Side-chain swaps in a minibinder against an acyl-CoA thioesterase

Target, the Tol-pal system-associated acyl-CoA thioesterase from Acetobacteraceae: MKHSYELRVYYQDTDAGGIVYHANYLAFAERARTEALRERGTPHAQMVAEYGVMFVVRRVNLHYQRPARLEDVIRVETVFHEVGGASVTLLQHFWRDSDALAVLELGLGCIRVSDGRAARIPADWARKLRA

Starting binder, 80 residues: HEEEEESEEEELELMKKFIAAVKKFAKENGAELVDIKGEPGYLYAEFKLPTKLLLAMLEELSKVQPKDFPFTVDFELPDN

Backbone model:
Amino acid sequence: MKHSYELRVYYQDTDAGGIVYHANYLAFAERARTEALRERGTPHAQMVAEYGVMFVVRRVNLHYQRPARLEDVIRVETVFHEVGGASVTLLQHFWRDSDALAVLELGLGCIRVSDGRAARIPADWARKLRA
Amino acid sequence: HEEEEESEEEELELMKKFIAAVKKFAKENGAELVDIKGEPGYLYAEFKLPTKLLLAMLEELSKVQPKDFPFTVDFELPDN
Repeated sequence: MKHSYELRVYYQDTDAGGIVYHANYLAFAERARTEALRERGTPHAQMVAEYGVMFVVRRVNLHYQRPARLEDVIRVETVFHEVGGASVTLLQHFWRDSDALAVLELGLGCIRVSDGRAARIPADWARKLRA
Repeated sequence: HEEEEESEEEELELMKKFIAAVKKFAKENGAELVDIKGEPGYLYAEFKLPTKLLLAMLEELSKVQPKDFPFTVDFELPDN
């Protein structure tokens, strides 16, 4: 299942030349995947509150293809590619209309909040992420 | 020929700035930089960095804005 999230580039997102700061793509992606998790019935905040475990970033591969500029509308498409026992791999594609702007491959681990040690994804969450 | 050399020089200079920014961040925040390497259009870094510092690292990296595309950034945080 593919999840879609849209945003408009504002002045604060860009450098002096009107180009989106490369690091802002990670912020855009984080918002997009938070909404994707909500749409799957697996809100991250609920997982933390109910089970005391959370996702953490273990790998970021961000491939920038074209610049995004002030006033662009960016569509972020999120796919949960692989869901392991304690890990998730996501793919997030950034589009302006039909133009590919960037591709993010994100590796998440799951940890227990109380001690930071690796923990399994709750079974209900894992099932919904795999669906 | 000369345009290719100038473009390669610009990419190498950008890569040096990325590497310097990552090293500076790691030193200033006590993060352990396990590996770092780069080539034109590609930066890889592996470090032990608490998740709470990831945003601060990204802020530092934003000070080095890529001008040529495509460009890839590849980070691993094995202890997260």

The site combined a target strand, V56 to Y64, with a helical patch at H22, A23 and L26. The binder's third strand and following loop ran along that strand, with backbone hydrogen bonds from F71, V73, F75 and L77 to target Y64, L62, V60 and R58, respectively. Its second helix lay against the helical patch. All structures were computed, and every binding outcome is a prediction from a modeled interface, not a measurement.

Step 1. The predicted grip of the L54A/L58M/P66Q variant loosened sharply against the starting design, which served as the running best. Binder L54, L58 and P66 had rested on target V57, L26 and H22, respectively. The variant could not be placed reliably, so no single swap could be blamed.

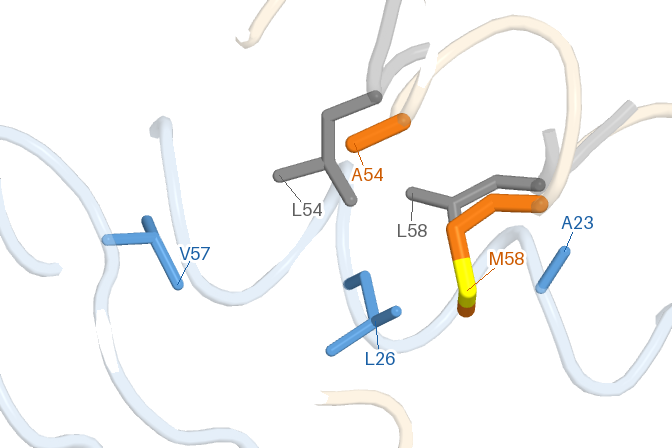
L58M and L54A near target A23, L26 and V57, with old side chains gray, new ones orange and target residues blue. Each close-up shows one of several predicted models, with close polar atoms joined by dashes; the description keeps to bonds found in a majority of the models.

Step 2. The binder with P66H/P70L/F71S was a much weaker predicted hit than the running best. The prolines had touched target H22 and H63, and F71 had paired with target Y64. No dependable complex emerged; replacing two rigid prolines and an aromatic ring may have unsettled the entry to the binder strand.

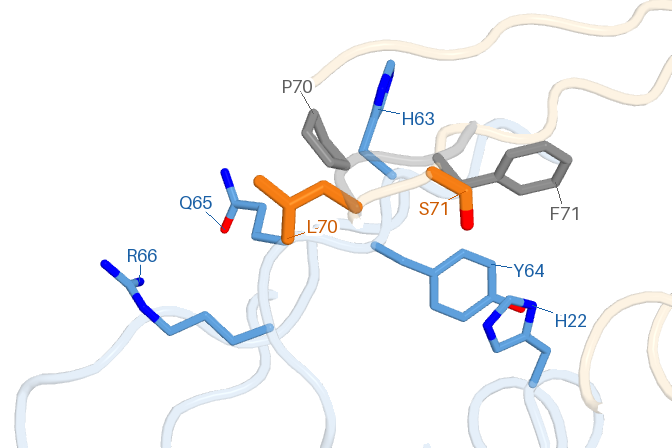
F71S and P70L with target H22, H63, Y64, Q65 and R66.

Step 3. Against the target, F71I/V73I/L77K made for a far worse binder in the model. All three positions had made backbone bonds to the target strand. Such bonds do not directly involve side chains, yet the variant's placement became uncertain, suggesting that side-chain fit mattered too.

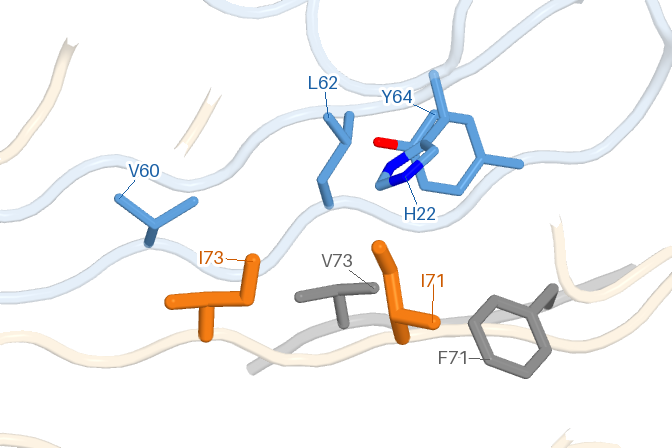
F71I and V73I with target H22, V60, L62 and Y64.

Step 4. With L54M, predicted binding worsened. The leucine had packed against target V57, whereas methionine only grazed target V57 and V60. The more flexible chain probably fitted less snugly.

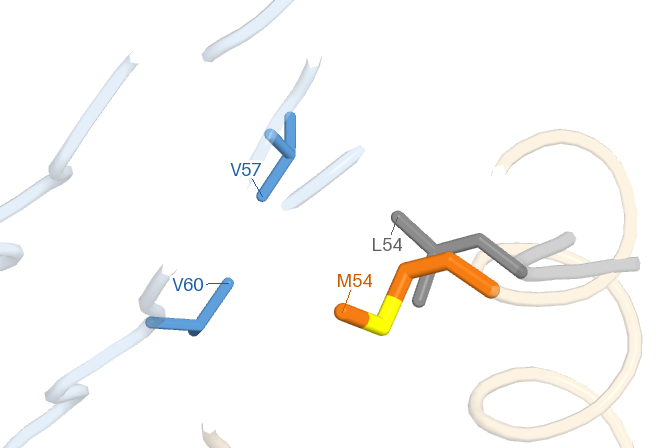
L54M beside target V57 and V60.

Step 5. Predicted affinity after Q65V/D74F/F75L was about unchanged, and the swaps were not kept. V65 gave up hydrogen bonds to target D15, V20 and H22. F74 lay against target R59 and N61, replacing a salt bridge and a hydrogen bond, while L75 stayed paired with target V60 and packed against it. New nonpolar contact may have offset the polar losses.

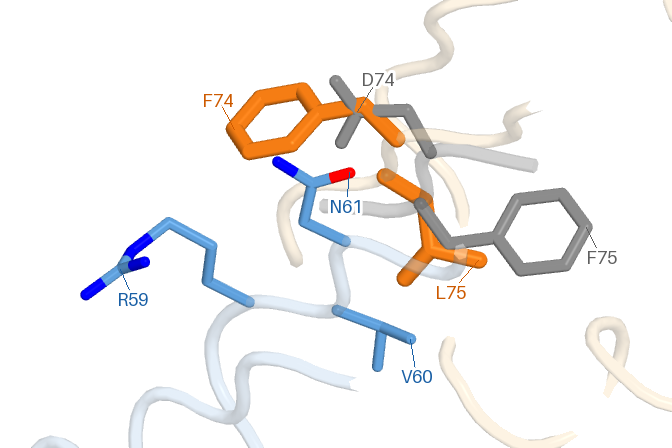
D74F and F75L with target R59, V60 and N61.

Step 6. The L61S/P66V/F71M variant lost much of its predicted affinity. Binder L61 and P66 had both met target H22, and F71 had paired with target Y64. Without a trustworthy model of the new complex, the cause stayed open.

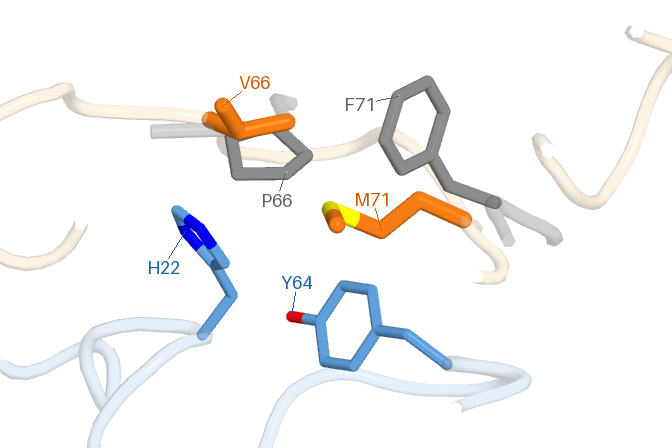
F71M and P66V near target H22 and Y64.

Step 7. The modeled grip of the L58M/D74E/L77Y variant loosened. M58 still contacted target L26, and Y77 added packing against target V57. E74 kept the hydrogen bond to target N61 but lost the salt bridge to target R59. That bridge had also vanished in step 5 at no net cost, so it was at most a partial explanation.

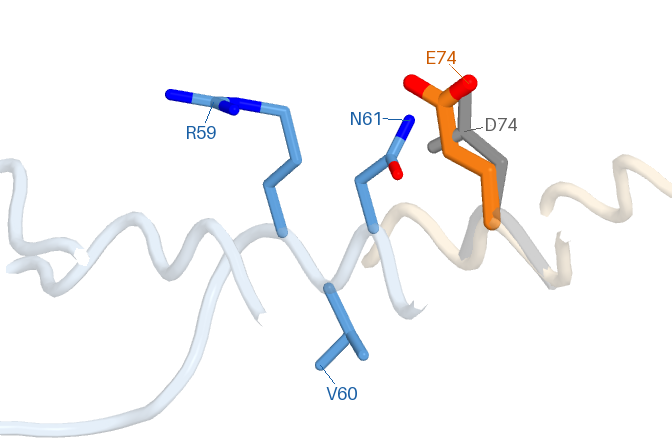
D74E with target R59, V60 and N61.

Step 8. The binder with K67Y was a much stronger predicted hit and became the running best. The loop lysine had made no lasting contact, whereas tyrosine hydrogen-bonded to target D15 and lay against target I19 and P67. A ring tipped with a hydroxyl plausibly suited this mix of nonpolar and acidic groups. Elsewhere, binder L58 gained target A23 and L62, binder L54 moved from target V57 to L26, and binder Q65 lost its bonds to target D15 and V20.

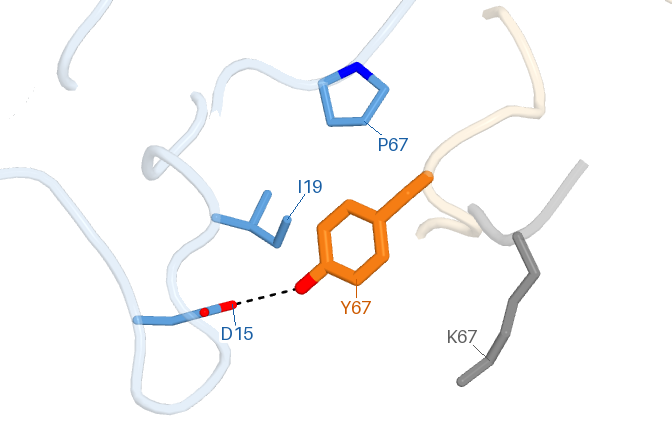
K67Y with target D15, I19 and P67.

Step 9. On the K67Y background, F71D/D74T/E76W made for a far worse predicted binder. D71 kept the backbone pairing but lost the ring's packing against target H22 and Y64, putting a charge where a nonpolar group had sat. T74 lost the salt bridge to target R59, although W76 leaned on that arginine. Binder Y67 also let go of target D15 and I19, so several losses could have contributed.

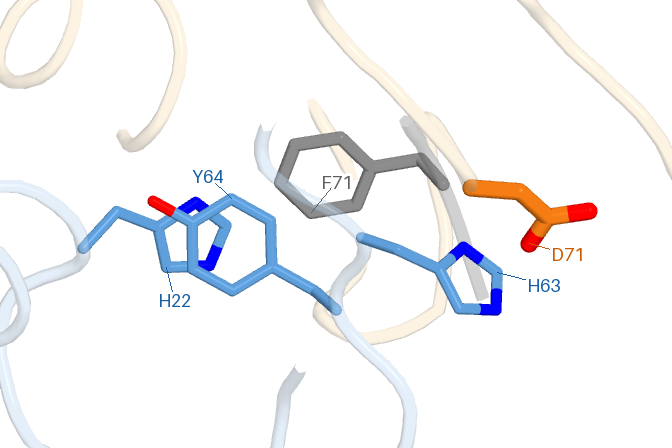
F71D with target H22, H63 and Y64.

Step 10. With L58S/F71Y/L77E, computed binding worsened greatly. L58 had nestled among target H22, A23, L26 and L62, F71 against target H22 and Y64, and L77 against target V57 and R58. No reliable arrangement was found, perhaps because the more polar replacements stripped away hydrophobic packing.

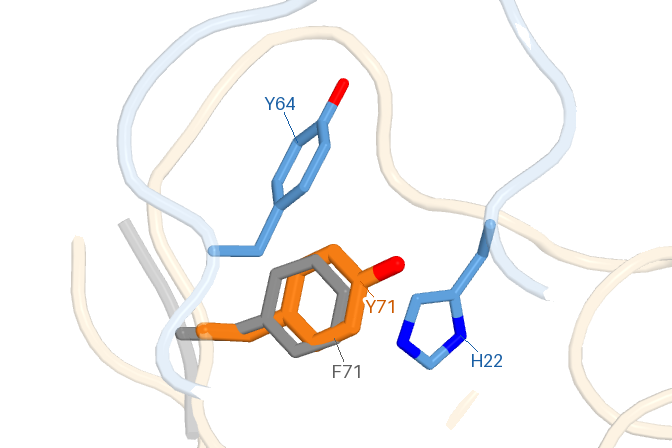
F71Y beside target H22 and Y64.

Step 11. Predicted affinity after L55Y/P70E/F71L improved, and these swaps joined K67Y in the running best. Y55 covered target A23 and L26, which leucine had only brushed. E70 hydrogen-bonded to target H63, as a proline side chain cannot, and rested on target Q65. L71 held on to target Y64 but no longer packed against target H22, where binder S62 and Q65 added contacts. The gain could not be assigned to one swap, and it came even though binder Y67 lost its contacts with target D15, I19 and P67.

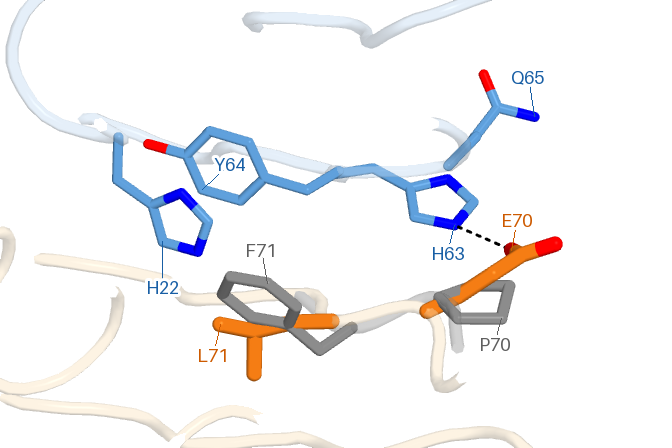
F71L and P70E with target H22, H63, Y64 and Q65.

Step 12. The L58W/S62Q/V73H variant suffered a large loss of predicted affinity. L58 had sat between the target's helix and strand, S62 had hydrogen-bonded to target H22, and V73 had paired with and packed against target L62. Every replacement was larger, so crowding was plausible, though the complex was too uncertain to show it.

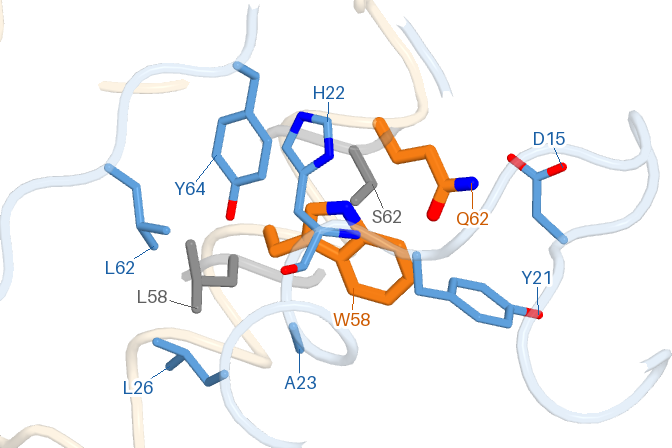
L58W and S62Q among target residues including H22, A23, L26 and L62.

Step 13. The predicted grip of the Q65F/F75L/L77Y variant loosened greatly. F65 lost the hydrogen bond to target H22, and the binder shifted: L75 paired with target R58 instead of V60, and Y77 reached target V56. F75L had preserved the pairing in step 5, so the slip seemed to depend on the accompanying swaps or the changed background.

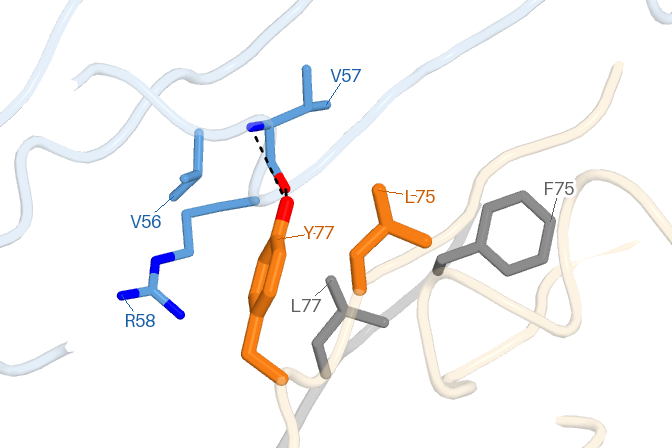
L77Y and F75L with target V56, V57 and R58.

Step 14. The binder with F75N was a far weaker predicted hit than the running best. Phenylalanine had paired with and packed against target V60; asparagine paired with target R58 instead. As the binder moved, its E70 and Q65 lost their hydrogen bonds to target H63 and H22. This lone swap suggested that a hydrophobic side chain at position 75 helped hold the strands in register.

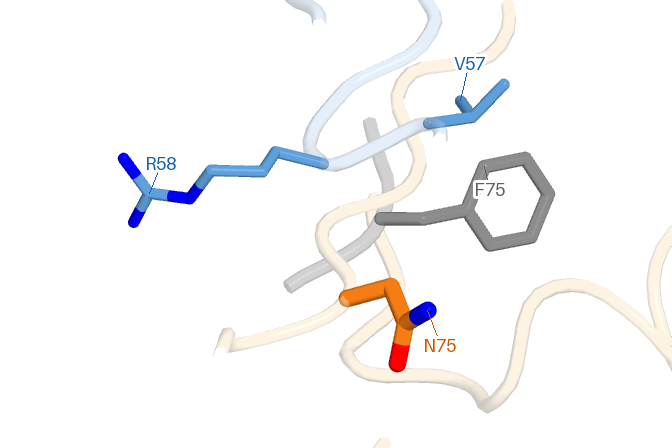
F75N beside target V57 and R58.

Step 15. Against the target, L54F/F75T/E76T made for a much worse modeled binder. F54 added contact with target V60, and position 76 still only skimmed target R58. T75 left target V60 to bond with the backbone of target V57 and R58, and binder E70 and Q65 again lost their hydrogen bonds. The displacement resembled that of F75N, consistent with a small polar residue being a poor anchor.

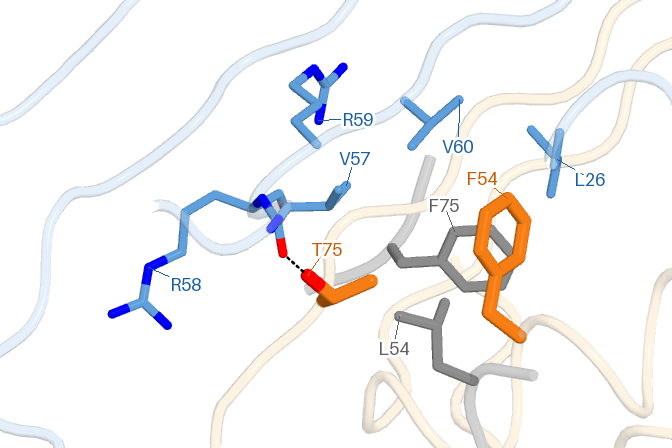
F75T and L54F with target L26, V57, R58, R59 and V60.

Step 16. With Q65H, predicted binding worsened sharply. Glutamine had hydrogen-bonded to target H22, whereas histidine scarcely reached target D15 and H22. The binder repositioned, breaking the bonds from its E70 to target H63 and its L71 to target Y64. Valine had been tolerated here in step 5, among other swaps on the starting design, so the wider rearrangement may have mattered more than the missing glutamine bond.

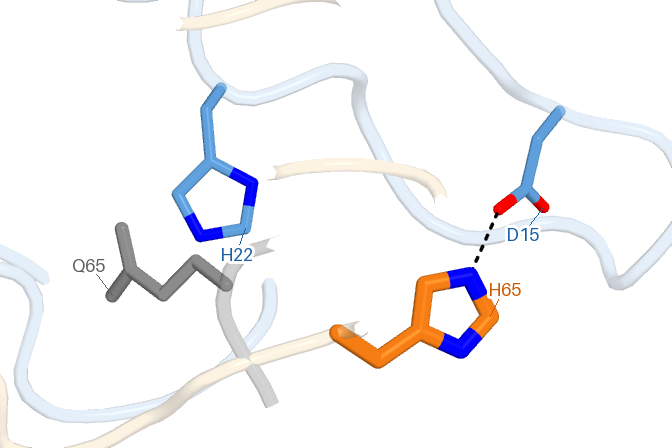
Q65H near target D15 and H22.

Step 17. The Q65N/V73S/F75S variant lost a great deal of predicted affinity, and no credible placement was obtained. Asparagine shortened the side chain that had reached target H22, and the serines removed nonpolar groups that had covered target L62 and V60. Weaker anchoring of the strand was a likely contributor.

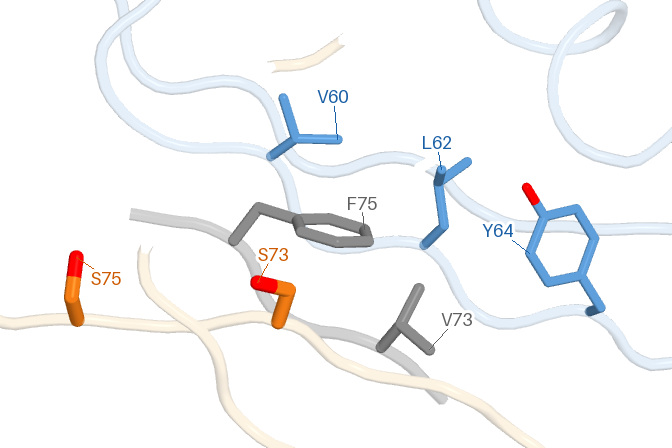
V73S and F75S with target V60, L62 and Y64.

The overall best was the step 11 design, L55Y/K67Y/P70E/F71L, predicted to bind far better than the start and modeled with a confident interface: HEEEEESEEEELELMKKFIAAVKKFAKENGAELVDIKGEPGYLYAEFKLPTKLLYAMLEELSKVQPYDFELTVDFELPDN

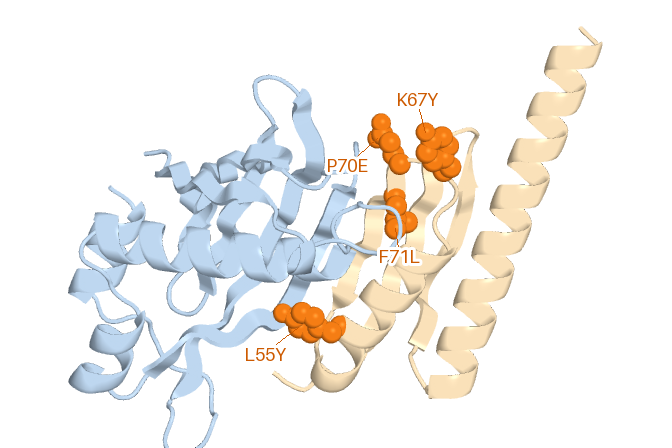
The whole final complex, with the target pale blue, the binder pale orange and the side chains changed from the start as orange spheres.

The predictions favored a binder strand paired in register with the target's, with nonpolar side chains backing the hydrogen bonds: L71 on target Y64, V73 on target L62, F75 on target V60, and L77 on target V57 and R58. Polar contacts accompanied them, from E70 to target H63 and from D74 to target R59 and N61, although phenylalanine at 74 was tolerated in one combination. Binder N80 closed the run at target V56 to R58.

Over the target's helical patch, the models favored leucines at binder 54 and 58, tyrosine at 55 as part of a joint swap, and small S62 with Q65 for hydrogen bonds to target H22. Tyrosine at binder 67 gave the only gain traced to a single swap, though its direct contacts did not persist. Single swaps argued against methionine at binder 54, histidine at 65 and asparagine at 75. Combined swaps argued, less specifically, against extra bulk at binder 58 and 62 and against polar or charged replacements for the strand's hydrophobic anchors.